Engineer: The binder covers a loop and an adjoining helix on the target, a protein containing the domain of large ribosomal subunit protein eL14.

The target sequence is: MPFRRYVELGRVAMVNYGPDYGKLVVIVDFIDQNRALVDAPGMVRCQYNFKRLGLTDQVISVGKTPSKEELKAAWDSADVAGTFAASSWGKKLAKRKAKVESTDFSRYKDMVARVKRNRKVRAAMKA

The starting nanobody, numbered sequentially along its chain, is: EVQLVESGGGVVQPGGSLRLSCVASRIDFSKVPLAWYRQTPGNQRDWLATINARGQAYYADSVKGRFTVSRDNAKNTVYLQMNSLRPEDTALYYCRDNNYDYWGQGTLVTVSS

The predicted pose of the binder on its target:
Amino acid sequence: MPFRRYVELGRVAMVNYGPDYGKLVVIVDFIDQNRALVDAPGMVRCQYNFKRLGLTDQVISVGKTPSKEELKAAWDSADVAGTFAASSWGKKLAKRKAKVESTDFSRYKDMVARVKRNRKVRAAMKA
Amino acid sequence: EVQLVESGGGVVQPGGSLRLSCVASRIDFSKVPLAWYRQTPGNQRDWLATINARGQAYYADSVKGRFTVSRDNAKNTVYLQMNSLRPEDTALYYCRDNNYDYWGQGTLVTVSS
Repeated sequence: MPFRRYVELGRVAMVNYGPDYGKLVVIVDFIDQNRALVDAPGMVRCQYNFKRLGLTDQVISVGKTPSKEELKAAWDSADVAGTFAASSWGKKLAKRKAKVESTDFSRYKDMVARVKRNRKVRAAMKA
Repeated sequence: EVQLVESGGGVVQPGGSLRLSCVASRIDFSKVPLAWYRQTPGNQRDWLATINARGQAYYADSVKGRFTVSRDNAKNTVYLQMNSLRPEDTALYYCRDNNYDYWGQGTLVTVSS
């Protein structure tokens, strides 16, 4: 549903650029038209351009510029990580991660098999 | 314009109880999370408790087990039941619309012998 996800206080978003890539954060204040102040338990509160945030459907009940205690309590009460994991976006990410890990191992096994076949072929041709 | 009016403050002895009320107007109360804060002179407002629109409540460690927040959507009212009050609970108590930065005027609670 396009446009139902707005930048607002308490909105849960995923960072899609920079050192916090892939982390879930909460919008706790607005800096200007293009930037928000974001935070999460265990991170340092910082600014992000909205372009670097992917908005989720979840909005948690937290006030403007909350203390770390208020934020942690709201985050834990809403089970932010669990809610995202149960979402269609979270499920798609989990499927992609599992597929990539399986494919990487499979590609490794195929490479080893090709190397062994190539050695056999070269040895047979030298006869 | 959102208006929040706190009431129920007063003087009480240590170990006593008070119930604070916060009446909200000009909002759809059933969709609004509300929070309680308190402030002593010279200090920032401290967060105490939040209740979301679905009635789920959570609390600061300093008041957990002693304070209970509840809501009555039919009356557009949020309550803070304060039990086992201590002198350090003396403060001006505010309610706040957590989705928007709106505050009430506050109600004074004094806990002393």

Analyst: All structures and binding changes here are computed, and none is measured. The binder's P33 and N98 rest against the target's S61–G63 loop stretch, while its Y37, W47, Y58 and D61 meet the helix spanning E69 to S77.

Engineer: The binder's N99, in CDR3, has no consistent target contact. Does the N99F mutant show enhanced predicted affinity?

Analyst: No, diminished. The model cannot place this mutant reliably, so contacts offer no explanation. The starting design remains the parent sequence.

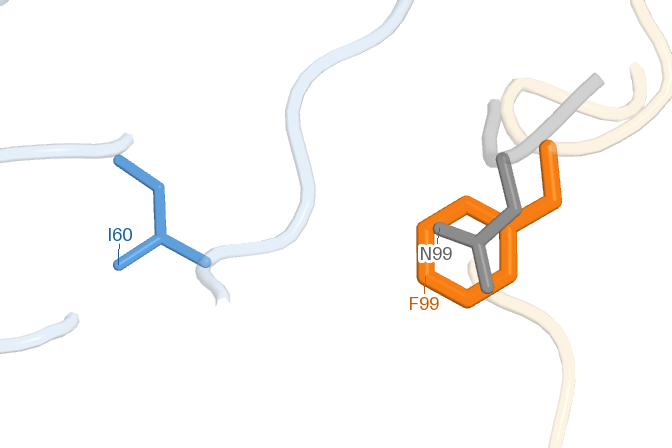
N99F near the target's I60, with the old side chain gray, the new one orange and target residues blue. The close-ups each come from a single predicted structure, whose polar contacts are dashed; the description keeps to bonds found in a majority of the models.

Engineer: In the binder's CDR2, T50 grazes the target's S61 and E70, while Y58 hydrogen-bonds to the S61 backbone and lies against A73, A74 and S77. Is T50H with Y58Q a predicted upgrade?

Analyst: No, a downgrade, with no dependable binding position. Histidine may crowd the site, or glutamine may cover the helix less well than a ring.

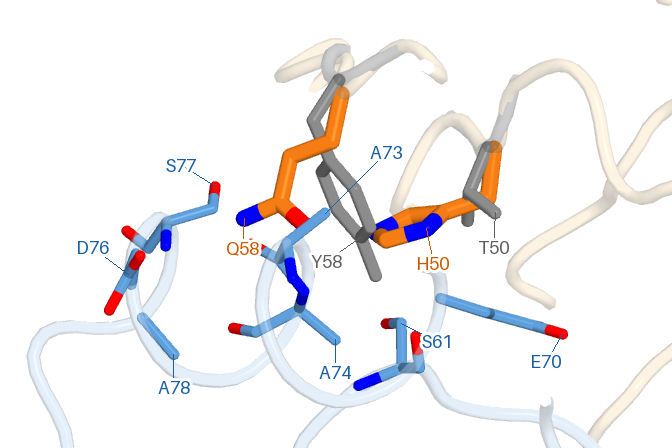
T50H and Y58Q, overlaid on the parent's pose, with the target's S61, E70, A73, A74 and S77.

Engineer: The binder's S30, in CDR1, has no lasting contact, and N98, in CDR3, sits against the target's V62 and G63. Is predicted binding worse or better with S30R and N98L?

Analyst: Far better, and this becomes the parent sequence. R30 still makes no consistent contact, and L98 meets the same V62 and G63. A nonpolar side chain plausibly suits that patch better than an amide, though this pair alone cannot assign credit.

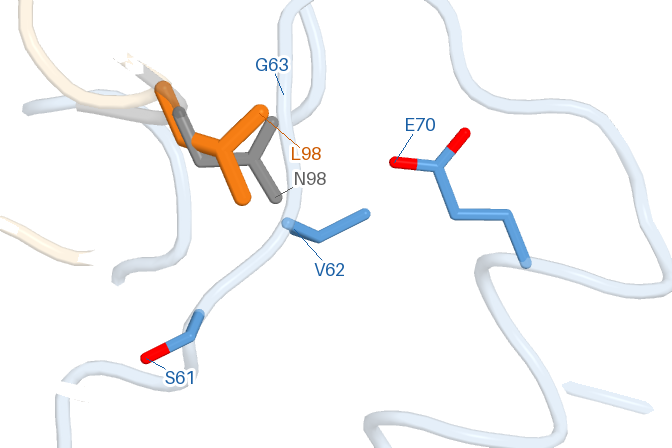
N98L beside the target's S61, V62, G63 and E70.

Engineer: The binder's Y58 spans the target's S61 and helix, and D101, in CDR3, leans on the target's K64. Up, down or flat: what is predicted for Y58N with D101E?

Analyst: Down, sharply, and the docking is uncertain. Losing the ring could be responsible, but so could lengthening the acidic side chain.

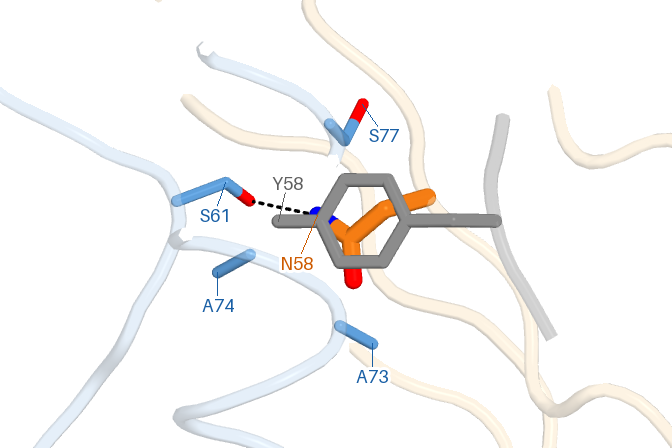
Y58N with the target's S61, A73, A74 and S77.

Engineer: The binder's N52, in CDR2, brushes the target's S61, and R96, in CDR3, hydrogen-bonds to the target's K64 backbone. Any predicted benefit from N52A with R96Q?

Analyst: None. The pair is a large liability and leaves no trustworthy arrangement. Shorter glutamine may miss the K64 backbone, but removing the N52 amide could also matter.

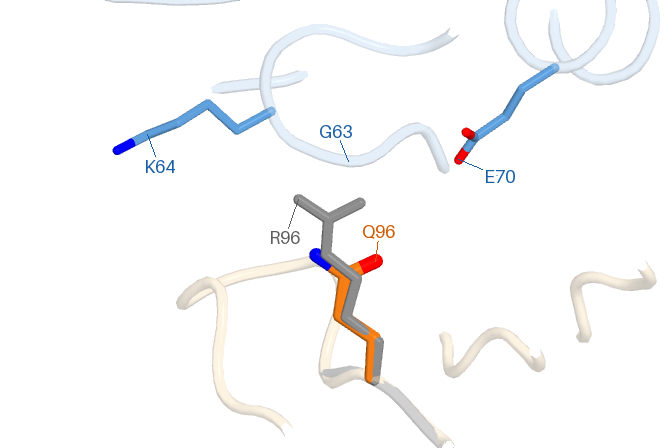
R96Q, overlaid on the parent's pose, near the target's G63, K64 and E70.

Engineer: With the binder's N52 by the target's S61 and D101 against K64, is binding lost in the model with N52F and D101E?

Analyst: Yes, predicted binding declines steeply, again without a reliable placement. Both mutants carrying D101E fare badly, but each has a second mutation that might explain it.

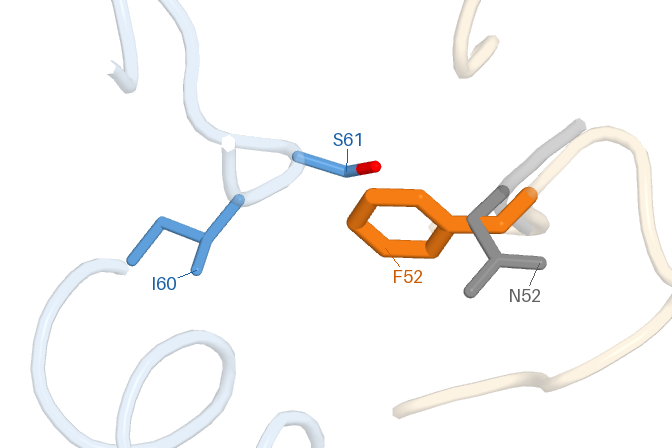
N52F, overlaid on the parent's pose, near the target's I60 and S61.

Engineer: Does N52L alone, at that light contact with the target's S61, enhance predicted affinity over the parent sequence?

Analyst: No, it is greatly diminished. L52 still skims S61, but the binder shifts and its L98 loses the target's V62. Alanine, phenylalanine and leucine all lack asparagine's amide, which may help hold CDR2 in shape, although only leucine is tested alone.

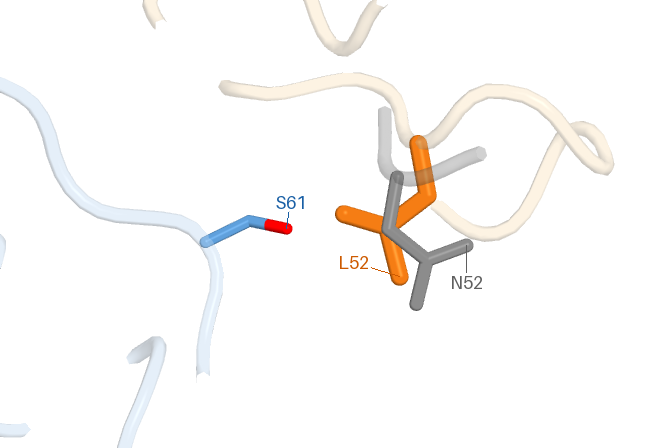
N52L beside the target's S61.

Engineer: In the parent sequence, the binder's N99 lightly touches the target's L9. Is N99Y a predicted upgrade?

Analyst: No, more of a sidegrade, and it is not kept. Y99 only grazes the target's Y6 and E8. Neither ring tried here helps, suggesting there is no pocket to fill.

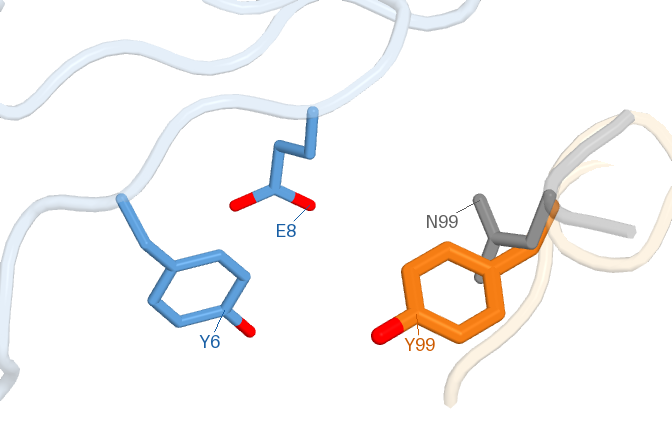
N99Y near the target's Y6 and E8.

Engineer: The binder's Y58 has its hydrogen bond to the target's S61 and its ring against the helix. Is predicted binding worse or better with Y58F?

Analyst: Better, so Y58F joins the parent sequence. The hydrogen bond disappears, while F58 keeps A73, A74 and S77. The ring seems to be what counts, and the hydroxyl's bond may not repay the cost of shedding water.

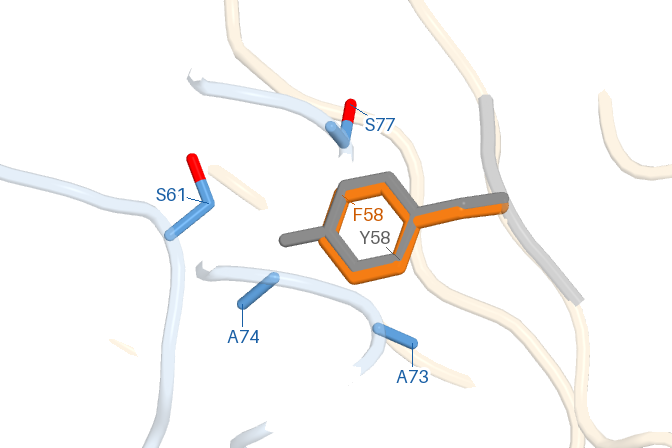
Y58F with the target's S61, A73, A74 and S77.

Engineer: The binder's P33, in CDR1, rests on the target's S61. Does P33A send predicted binding up, down or flat?

Analyst: Flat. A33 makes only glancing contact with S61, so proline's closer fit apparently adds little. P33 stays.

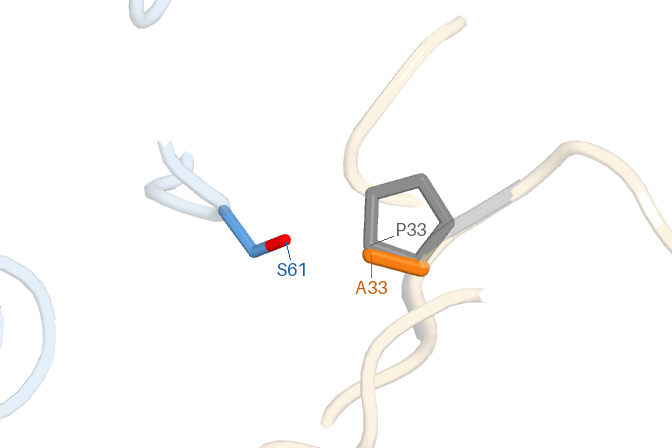
P33A beside the target's S61.

Engineer: The binder's A53 and G55, in CDR2, have no regular target contacts. Any predicted benefit from A53P with G55S?

Analyst: No benefit, no harm. P53 just reaches the target's S61 and S55 engages nothing consistently, probably too little to matter. Neither is kept.

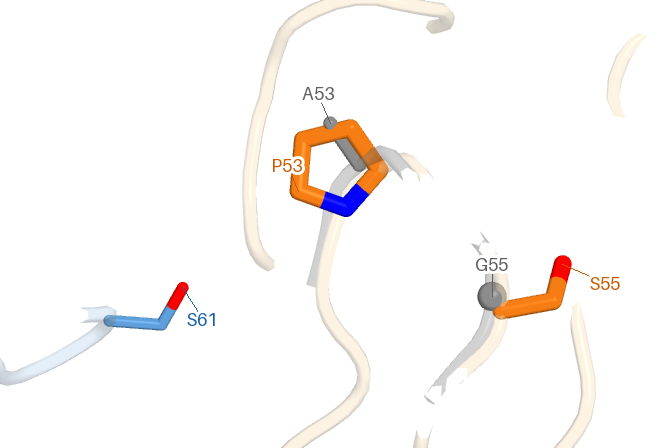
A53P and G55S with the target's S61.

Engineer: The binder's L98 lies against the target's V62 and G63. Is predicted binding lost with L98I?

Analyst: Yes, it declines. I98 meets S61 and V62 but gives up G63. Isoleucine is similarly nonpolar but branches nearer the backbone, so shape appears to matter too.

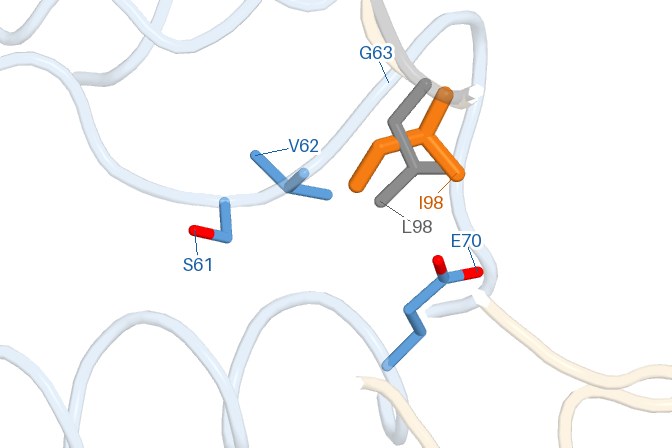
L98I with the target's S61, V62, G63 and E70.

Engineer: Neither V32, in the binder's CDR1, nor A53 holds a target contact. Does V32I with A53P show enhanced predicted affinity?

Analyst: No, comparable. I32 remains uninvolved and P53 again brushes the target's S61, so the interface hardly changes. The parent sequence stands.

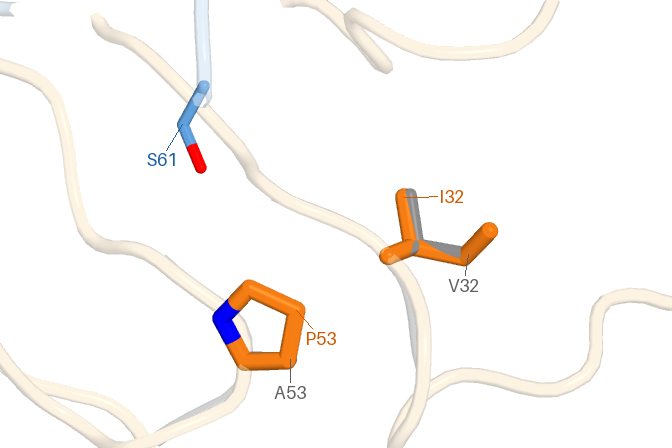
V32I and A53P with the target's S61.

Engineer: The binder's L34, also in CDR1, has no persistent contact. Is L34M an upgrade in the model?

Analyst: No, a sidegrade, and L34 stays. M34 does not engage the target either, and the fold presumably accepts either nonpolar residue.

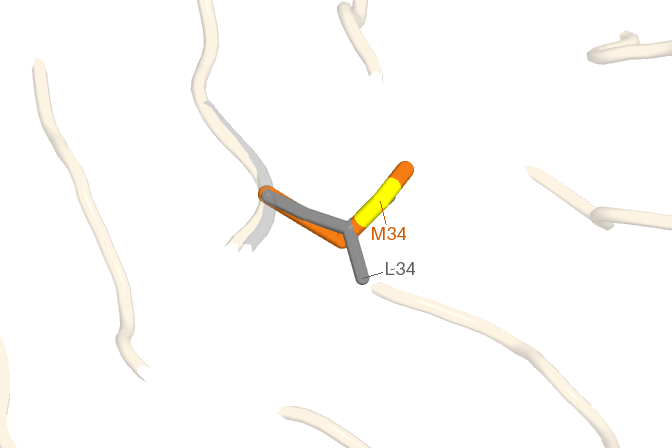
L34M, with no target residue close enough to draw.

Engineer: Is predicted binding worse or better with G55S alone, where the binder's glycine sits clear of the target?

Analyst: Neither; unchanged. S55 also stays clear, which likely explains the indifference. G55 remains.

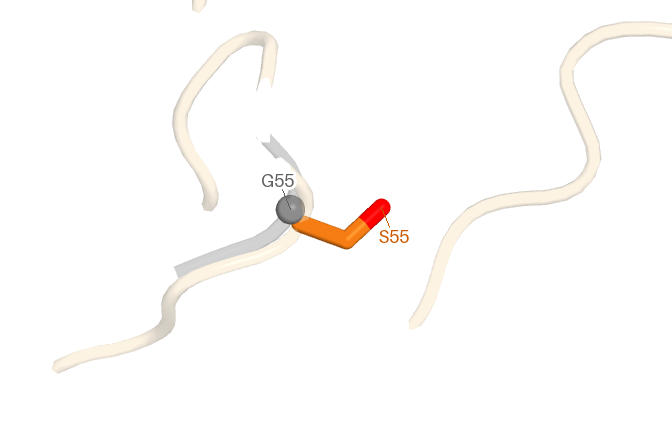
G55S, with no target residue within drawing range.

Engineer: The binder's P33 meets the target's S61, and L98 meets V62 and G63. Up, down or flat for predicted binding with P33A and L98N?

Analyst: Down, by a lot. A33 skims S61 and N98 still contacts V62 and G63, but the binder's Y37 no longer nestles against the target's E70. P33A alone is neutral, so the loss points to L98N. That also suggests N98L drives the earlier gain, since R30 is still present here.

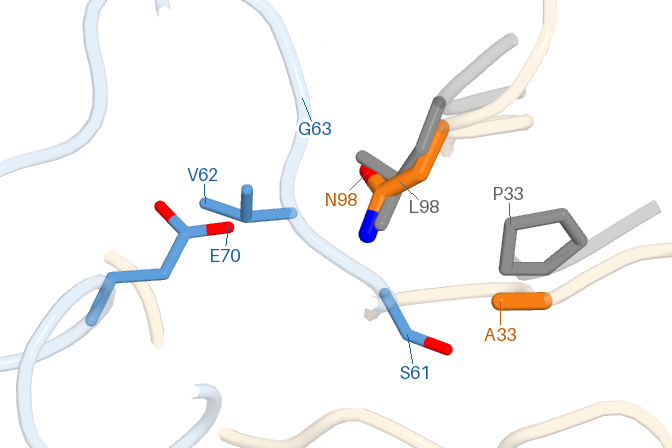
P33A and L98N with the target's S61, V62, G63 and E70.

Engineer: The binder's F58 covers the target's A73, A74 and S77. Any predicted benefit from F58G?

Analyst: None. It is a severe liability, and the model finds no convincing placement. Glycine probably leaves that helix face uncovered and may loosen the binder's backbone.

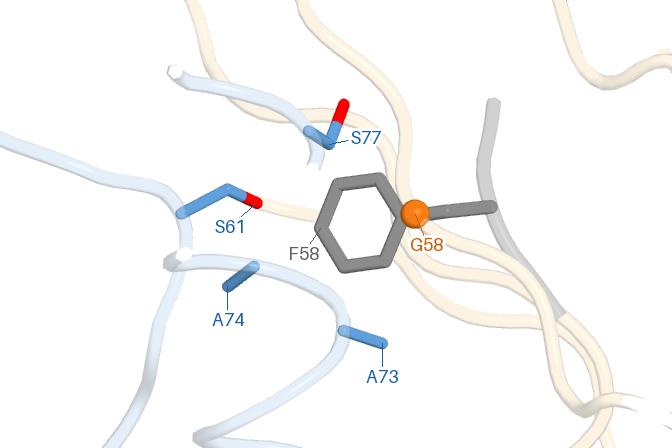
F58G with the target's S61, A73, A74 and S77.

Engineer: Which design is best overall?

Analyst: The one carrying S30R, N98L and Y58F. Its predicted binding is far better than the start's, with moderate confidence in the modelled interface.

Its sequence is: EVQLVESGGGVVQPGGSLRLSCVASRIDFRKVPLAWYRQTPGNQRDWLATINARGQAFYADSVKGRFTVSRDNAKNTVYLQMNSLRPEDTALYYCRDLNYDYWGQGTLVTVSS

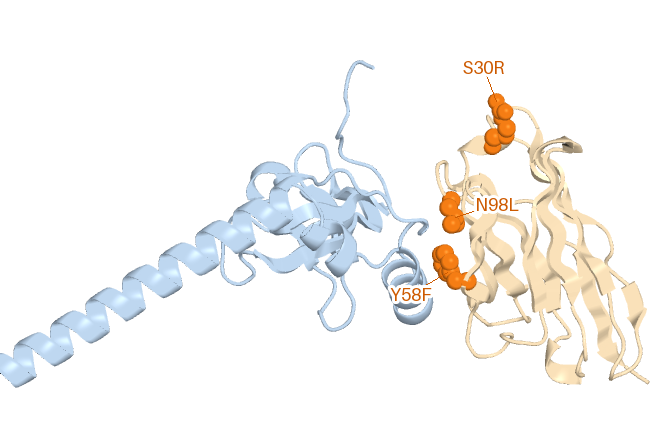
The final complex, with the target pale blue, the binder pale orange and the changed side chains as orange spheres.

Engineer: What does this target want from a binder?

Analyst: The predictions favor nonpolar cover at two places. Binder position 98 does best with leucine against the target's V62 and G63, ahead of isoleucine or asparagine. Position 58 does best with phenylalanine over the target's A73, A74 and S77, ahead of tyrosine.

Around them, the binder's Y37 hydrogen-bonds to the target's E70, W47 covers E69, E70 and A73, and D61 makes a backbone hydrogen bond to E69 despite their like charges. None of those three is varied. The binder's R96 and D101 hold the target's K64 and seem worth keeping, though they are only changed in pairs.

The predictions argue against removing the ring at binder position 58 or making N52 nonpolar. The substitutions tried at binder positions 32, 33, 34, 53, 55 and 99 bring no predicted gain.